User: The target is a flavin reductase from Pelagibacterium lentulum: MPLQKGLASTLSPDGDQSAPEVSVRTLTLDGIPLEAGPVSHRQFADTMAHLASSVCIVTSGEAGQWEGRTVTAMASLSATPPSLVVSITKGSALAEQIVRTGGFSVAMLASDQNDIADIFAGKSISGGRFDTGQWQSWASGRPKLSGAMAVIDCQLAGVIELDTHCLFAGVFMASEFGDHKPLLWHNRGYAYLAG

The starting design is a 79-residue minibinder: MSDKAEIVRQFRALLDLAAAINAAIRASSGSDKRLKLVFFVYLDPDDDPDEILEALAGELEEAEDRGVDVTIRYRERKS

Backbone model:
């Protein structure tokens, strides 16, 4: 049976007046029921500052042309296949390298690596970032940070394009970890596990 | 030779994420803008792209139903 597309789904430029009525939860500005929202940008930022997160460096590129950025927006995606998602500013040099080379690497920083986090969180000035820390190369050619709590090399599986960011999904191609405590970010500052 | 079941599982995970984000955007703004998902398929020399696309056919229909615009990009796997 061939698929039928677009048949009778819209008949006018004003949108879809013939769409089937469905039971959909709709939030309207006028007559907002028991909820006010969404919150302001400020309230959102203040709330997110309470999230304690591992400090990571996301990197990509090839020998002689590495890019990297400090991030805390990393999440496990699936165990099958083993994958994660990172959020990177759209149009950044790092985002372009991830798409161009088809991959990226993640370093979950150890508690003694806040200097590296600082360097990769600042404005990129060409050439100098990778002089801080000891960086090796994965077989893929992507950066591999020595001494991190964990490092992962990913093949790019997909991109979800948002307005200001892209979510990059990566499949674990290689990983290593050590007996290190994490570097954390909380309340807009570095934090550390007790004990 | 690529593992088609693994490709479908990875695509499903990304589709579910994209569709959840799309649903949240529509609920907050009423926008009819469709969210873009770019999915990369890495081909071995003996892979047939048409067979992979056929394995994804049901998932691609579901993506359309959930308001997610999918672009599939093929890349050669380096040997």
């Amino acid at each position: 049976m061939p698929l039928q597309k677009g048949l009778a789904s819209t008949l006018s430029p004003d949108g879809d007046q013939s769409a089937p009525e469905v039971s959909v939860r709709t939030l309207t500005l006028d007559g907002i029921p028991l909820e006010a929202g969404p919150v302001s940008h400020r309230q959102f930022a203040d709330t997110m500052a309470h999230l304690a997160s591992s400090v990571c460096i996301v990197t990509s590129g090839e020998a002689g042309q590495w890019e990297g950025r400090t991030v805390t927006a990393m999440a496990s995606l699936s165990a099958t296949p083993p994958s994660l998602v990172v959020s990177i500013t759209k149009g950044s040099a790092l985002a372009e390298q991830i798409v161009r080379t088809g991959g990226f690497s993640v370093a979950m920083l150890a508690s003694d690596q806040n200097d590296i986090a600082d360097i990769f969180a600042g404005k990129s000035i060409s050439g100098g970032r990778f002089d801080t820390g000891q960086w090796q190369s994965w077989a893929s050619g992507r950066p591999k940070l020595s001494g991190a709590m964990a490092v992962i090399d990913c093949q790019l599986a997909g991109v979800i394009e948002l307005d200001t960011h892209c979510l990059f999904a990566g499949v674990f191609m290689a990983s290593e970890f050590g007996d290190h405590k994490p570097l954390l970010w909380h309340n807009r500052g570095y934090a550390y596990l007790a004990g | 030779m690529s593992d088609k079941a693994e490709i479908v599982r990875q695509f499903r995970a990304l589709l579910d994420l994209a569709a959840a984000i799309n649903a949240a955007i529509r609920a907050s703004s009423g926008s009819d803008k469709r969210l873009k998902l770019v999915f990369f398929v890495y081909l071995d020399p003996d892979d047939d792209p048409d067979e992979i696309l056929e394995a994804l056919a049901g998932e691609l229909e579901e993506a359309e139903d959930r308001g997610v615009d999918v672009t599939i990009r093929y890349r050669e796997r380096k040997s």

How does it sit on the target?

Model: Every structure and effect here is computed by prediction, not measured. The binder's first strand pairs with a target strand, with backbone hydrogen bonds from Lys36, Val38 and Phe40 to the target's Glu161, Val159 and Ala157, respectively. Its first helix lies over a largely nonpolar patch, including the target's Leu77, Pro81, Ile160 and Ala169. The binder's Tyr42 and Arg75 hydrogen-bond to target backbone, and its Lys33 forms a salt bridge with the target's Asp163.

User: Take that as the reference, the best design so far. Does Val38→Asn/Glu61→Leu make the association less stable?

Model: No, predicted stability is about the same, so the reference stands. Asn38 keeps the backbone bond to the target's Val159 and adds a hydrogen bond to its Glu161, but the binder's Lys36 stops packing there, perhaps offsetting the gain. Position 61, in the second helix, makes no lasting contact either way.

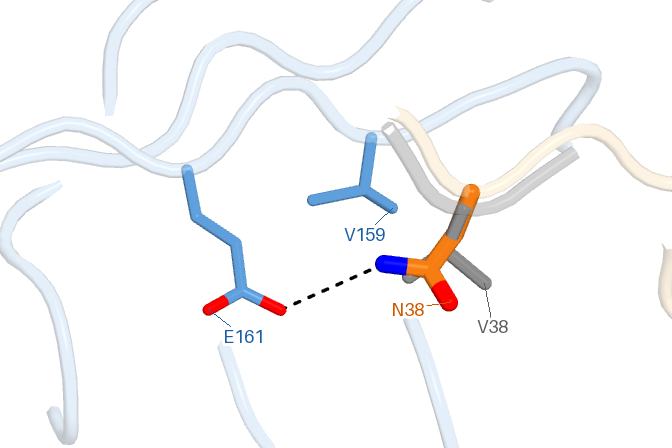
Val38→Asn beside the target's Val159 and Glu161, with the old side chain gray, the new one orange and target residues blue. Only one of the repeated predictions is pictured each time, with dashes for its possible hydrogen bonds; the text follows the consensus of the predictions, so the two can differ.

User: Is Leu14→Ile, in the first helix, harmful or helpful?

Model: Helpful, the prediction suggests, and this mutant becomes the reference. Leucine rests on the target's Leu77 and Ala169; isoleucine keeps Ala169 and trades Leu77 for Ala157 and Ile160. The binder's Leu17 also gains the target's Val85. Branching nearer the backbone seems to fit this nonpolar surface better.

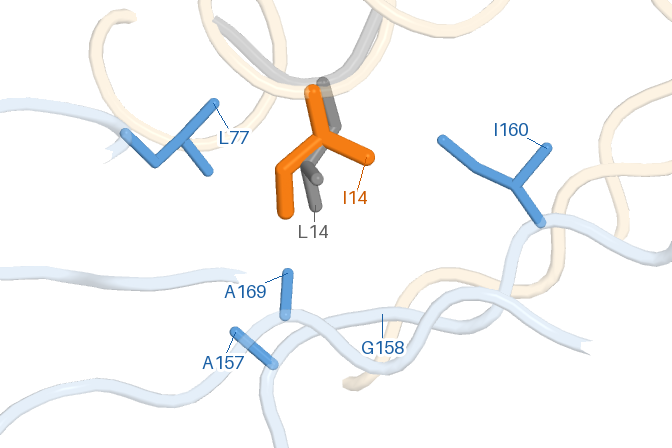
Leu14→Ile among the target's Leu77, Ala157, Ile160 and Ala169.

User: Does Gln10→Trp/Tyr42→Asn tend to improve or spoil binding?

Model: It is predicted to spoil it badly, leaving no reliable placement for the binder. In the reference, Gln10 lies against the target's Pro81 and Ala157, while Tyr42 covers its Gln155 and Leu156. Tryptophan may be too bulky and asparagine too short, but their effects cannot be separated.

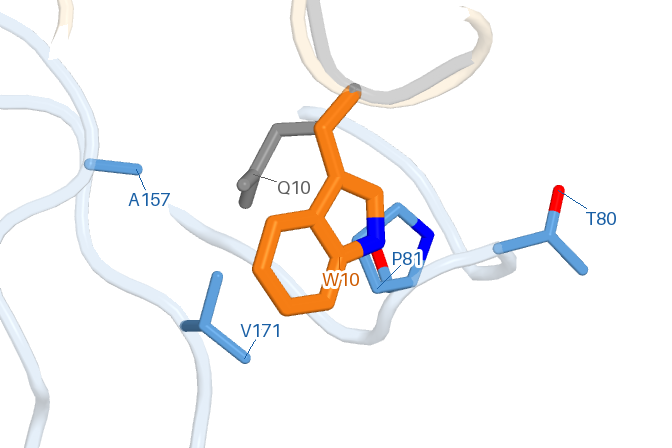
Gln10→Trp laid onto the reference pose, near the target's Thr80, Pro81, Ala157 and Val171.

User: Does Gln10→Tyr/Leu17→Ile bind more tightly than the reference?

Model: No, predicted binding is far weaker, again without a trustworthy pose. A ring at position 10 may crowd the target around Pro81. Isoleucine could also disturb the fit Leu17 has with the target's Leu77, Val85 and Ile160.

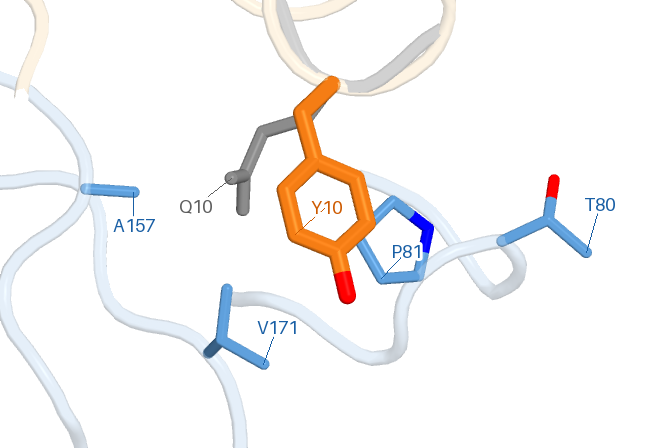
Gln10→Tyr laid onto the reference pose, near the target's Pro81, Ala157 and Val171.

User: Give me a call on Ser28→Gln/Tyr42→Phe: keep, cut or indifferent?

Model: Cut; predicted binding worsens greatly. Position 28, in the first helix, stays clear of the target. Phe42 still touches the target's Gln155 but loses both the packing on Leu156 and the hydrogen bond to its backbone. That makes the missing hydroxyl the likelier cause, though it is not isolated.

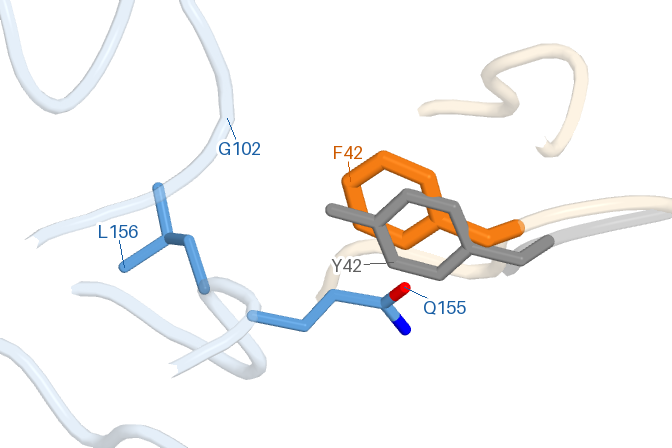
Tyr42→Phe beside the target's Gly102, Gln155 and Leu156.

User: Does Glu6→Ala/Gln10→Arg/Lys36→Gln destabilize the complex?

Model: Yes, the modelled association is much less stable, and the binder's position becomes uncertain. Glu6 and Gln10 both lean on the target's Pro81 in the reference, and Lys36 forms a salt bridge with its Glu161. The mutant shortens the first, puts a long charged side chain at the second and neutralizes the third. Any could contribute.

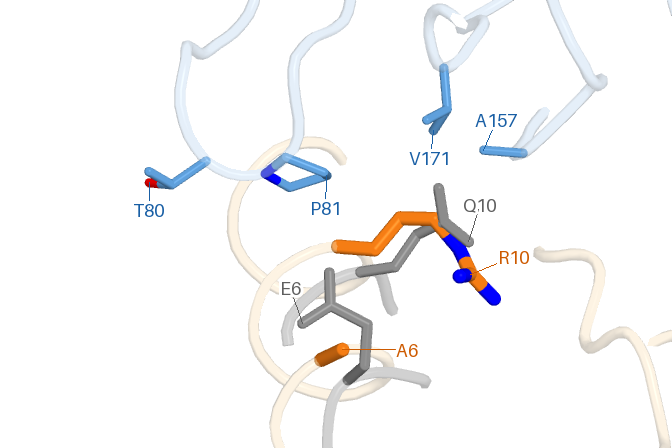
Gln10→Arg and Glu6→Ala near the target's Thr80, Pro81, Ala157 and Val171.

User: Would Leu17→Lys/Lys36→Pro help or harm?

Model: It appears to help in the prediction, and both replacements enter the reference. Lys17 loses the target's Val85 but still lies on Leu77 and Ile160, presumably through its hydrocarbon stem. Pro36 gives up the salt bridge to the target's Glu161 while keeping the packing and backbone bond, which proline can accept through its carbonyl. It may stiffen the strand's start, but the contacts alone do not explain the gain.

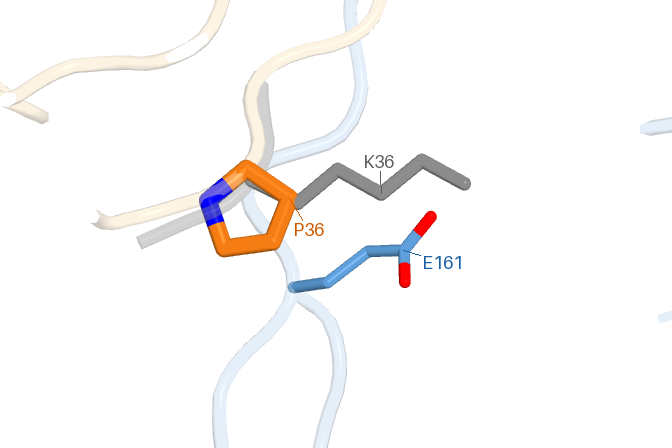
Lys36→Pro against the target's Glu161.

User: Is Gln10→Thr/Ser28→Ala likely to improve binding or spoil it?

Model: It is expected to improve it, making this the new reference. Gln10 by now touches the target's Pro81, Ala157 and Val171; threonine touches only Pro81, and the binder shifts. A smaller residue may let the helix settle better. Ala28 is no more in contact than serine, but alanine favors helices and could share the credit.

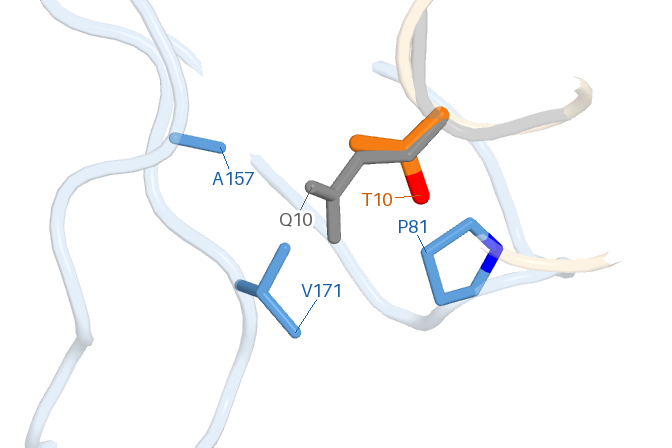
Gln10→Thr near the target's Pro81, Ala157 and Val171, with the old binder laid onto the new pose.

User: Is Glu6→Ala/Ala18→Val a tighter binder than the reference?

Model: No, its computed binding is much weaker. Ala6 loses the target's Pro81. Val18 still meets the target's Ile160, and the binder's Leu37 now does too, but Ile14 and Lys17 come off it, and Ala13 leaves the target's Leu77. Valine may prop the helix away, although the loss at position 6 could also matter.

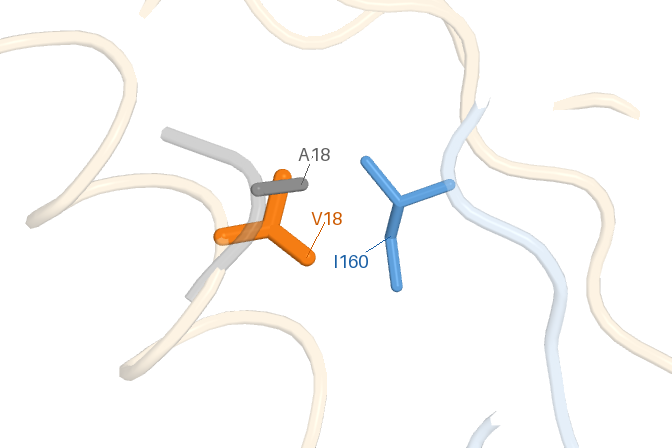
Ala18→Val against the target's Ile160.

User: What is your call on Leu37→Lys, in the first strand?

Model: Cut; predicted binding falls sharply, and no dependable pose emerges. Leu37 only grazes the target's Val159 and Ile160, yet this single replacement is enough. A charge there probably disrupts the nonpolar packing that supports the strand.

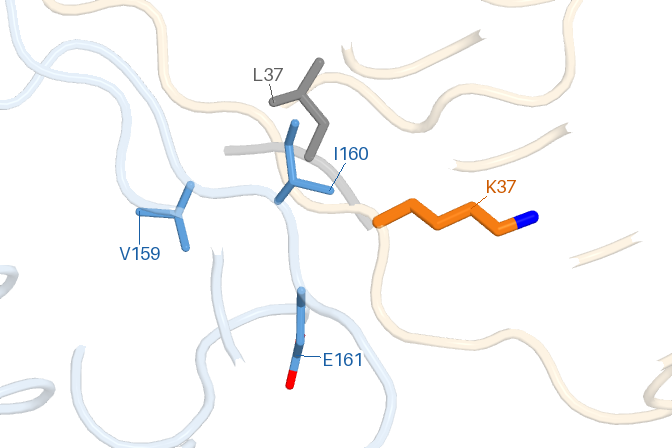
Leu37→Lys laid onto the reference pose, near the target's Val159, Ile160 and Glu161.

User: Does Phe39→Leu/Arg75→Gln make the association less stable?

Model: Yes, it is modelled as less stable. Position 39 just brushes the target's Ala157 and Gly158 with either residue. On the second strand, Gln75 loses arginine's hydrogen bond to the backbone of the target's Val99, plausibly because it is too short. New packing of the binder's Leu37 on the target's Ile160 does not compensate.

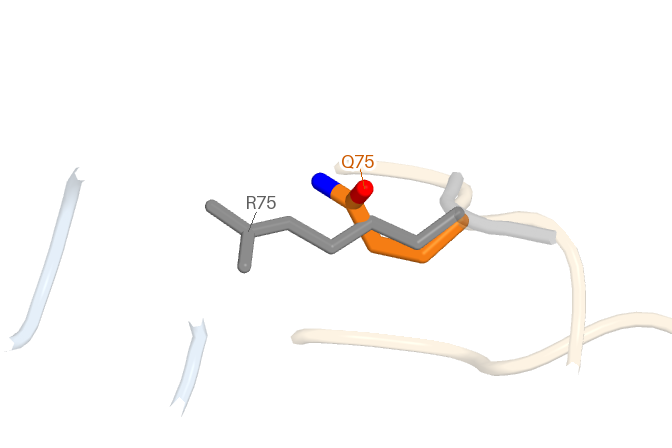
Arg75→Gln with the old binder laid onto the new pose and no target residue close enough to draw.

User: Is Ile21→Leu/Arg73→Phe helpful or harmful?

Model: Harmful, going by the prediction. In the first helix, Ile21 skims the target's Leu162 and Leu167, whereas leucine packs on Leu162. On the second strand, Arg73 skims the target's Val99, whereas phenylalanine packs on its Gln4. Both gain contact, so the contacts leave the decline unexplained.

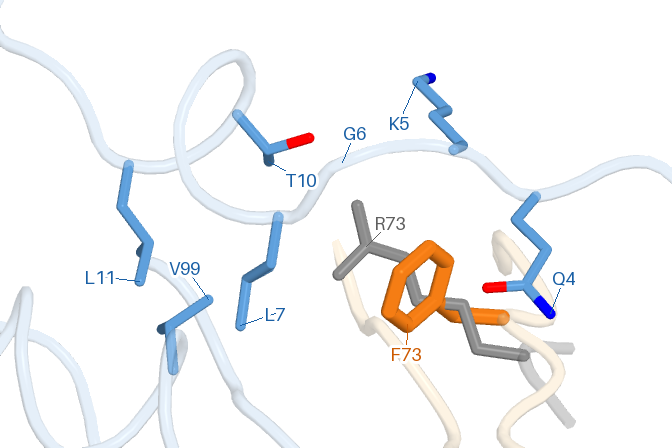
Arg73→Phe near the target's Gln4, Leu7 and Val99.

User: Does Ser29→Thr/Gly58→Pro tend to improve or spoil binding?

Model: It seems to do neither in the model, so the reference stays. These positions, in the first and second helices, make no sustained contact with the target before or after.

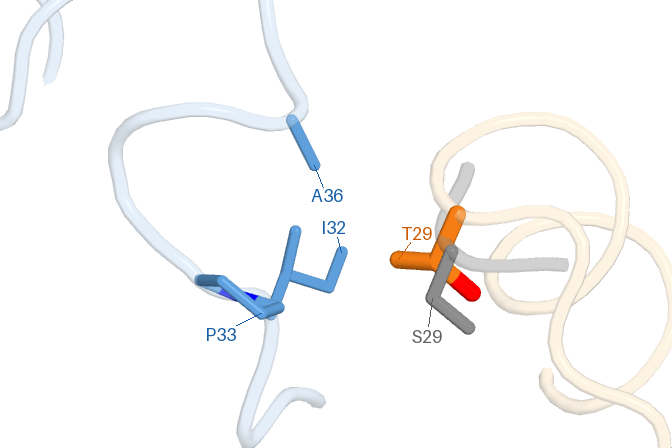
Ser29→Thr with the target's Ile32, Pro33 and Ala36.

User: Does Ile25→Arg/Glu64→Asp/Ser79→Asn bind more tightly than the reference?

Model: Yes, it is predicted to, and all three are carried forward. Ile25, in the first helix, is out of contact, while arginine just reaches the target's Asp163. Opposite charges may attract there, though the contact is marginal. Positions 64 and 79, in the second helix and the tail, remain off the interface, and no single replacement can be credited.

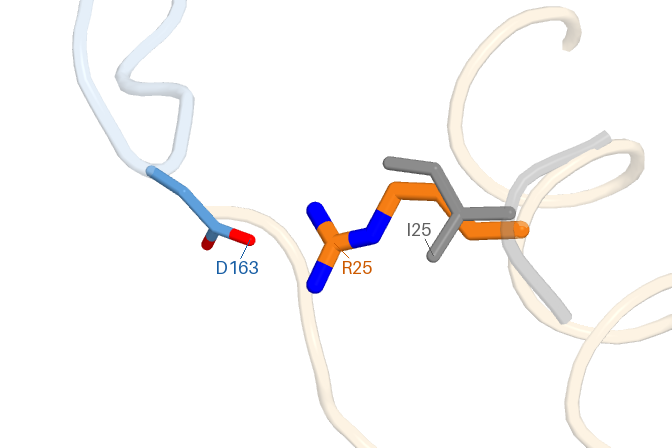
Ile25→Arg near the target's Asp163.

User: Keep, cut or indifferent on Val38→Thr/Phe39→Tyr?

Model: Indifferent; predicted binding is flat, and the reference is unchanged. Thr38 preserves the backbone bond to the target's Val159, as asparagine does, suggesting that the main chain matters most here. Tyr39 sits more firmly on the target's Ala157 than phenylalanine, with no net benefit.

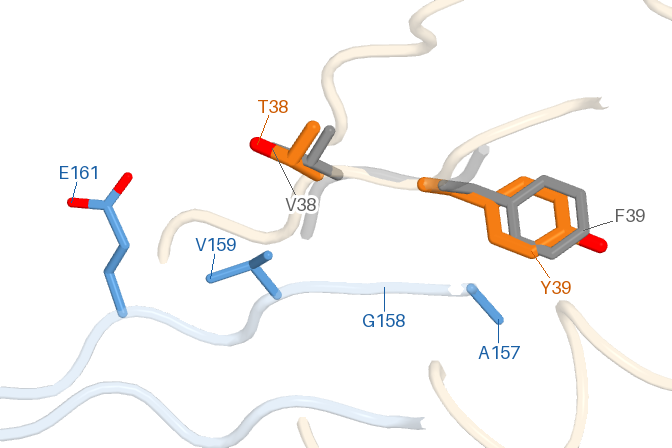
Val38→Thr and Phe39→Tyr along the target's Ala157, Gly158, Val159 and Glu161.

User: Does Arg9→Gln/Phe39→Tyr/Tyr42→Val lower the stability of the complex?

Model: Yes, computed stability drops. Gln9, in the first helix, packs on the target's Thr80, which arginine hardly reaches, and Tyr39 again meets its Ala157. Val42 keeps the target's Gln155 but loses the packing and hydrogen bond at Leu156. Since the previous mutant tolerates Tyr39 and Phe42 shows the same losses, position 42 is the main suspect.

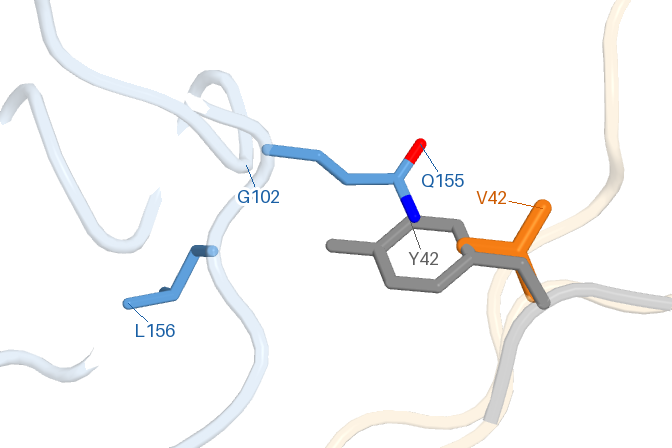
Tyr42→Val beside the target's Gly102, Gln155 and Leu156.

User: Which design is best overall, and what does this target want?

Model: The best carries Gln10→Thr/Leu14→Ile/Leu17→Lys/Ile25→Arg/Ser28→Ala/Lys36→Pro/Glu64→Asp/Ser79→Asn. It has a confidently modelled interface and is predicted to bind far better than the start: MSDKAEIVRTFRAILDKAAAINAARRAASGSDKRLPLVFFVYLDPDDDPDEILEALAGELEEADDRGVDVTIRYRERKN

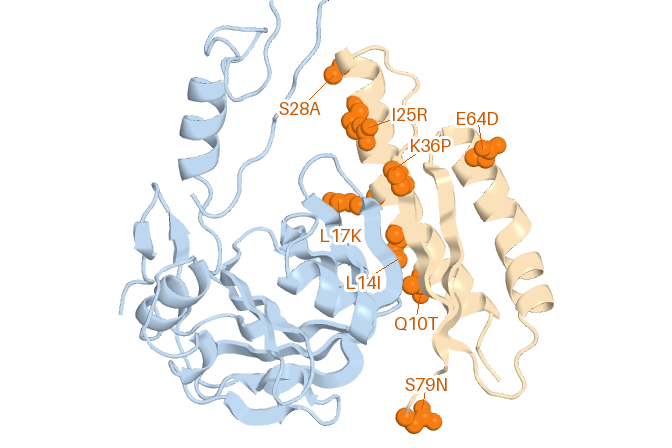
The final complex, with the target pale blue, the binder pale orange and side chains that differ from the start as orange spheres.

The predictions favor a binder strand paired through positions 36, 38 and 40 with the target's stretch from Ala157 to Glu161. Proline suits 36, small polar residues are tolerated at 38, nonpolar leucine supports 37, and Phe40 spreads across the target's Leu156 to Val159.

On the helix, they favor compact side chains: threonine at 10 against the target's Pro81, alanine at 13 and 18, and isoleucine at 14 on the target's Ala157, Ile160 and Ala169. The binder's Lys17 and Leu35 also cover Ile160. Around the edge, they favor Tyr42 and Arg75 for hydrogen bonds to target backbone, and positive charge near the target's Asp163 from Lys33 and possibly Arg25.

The clearest thing to avoid is lysine at 37. Bulky residues at 10, valine at 18, and loss of Glu6, Tyr42 or Arg75 also look unfavorable, though each appears only alongside other replacements.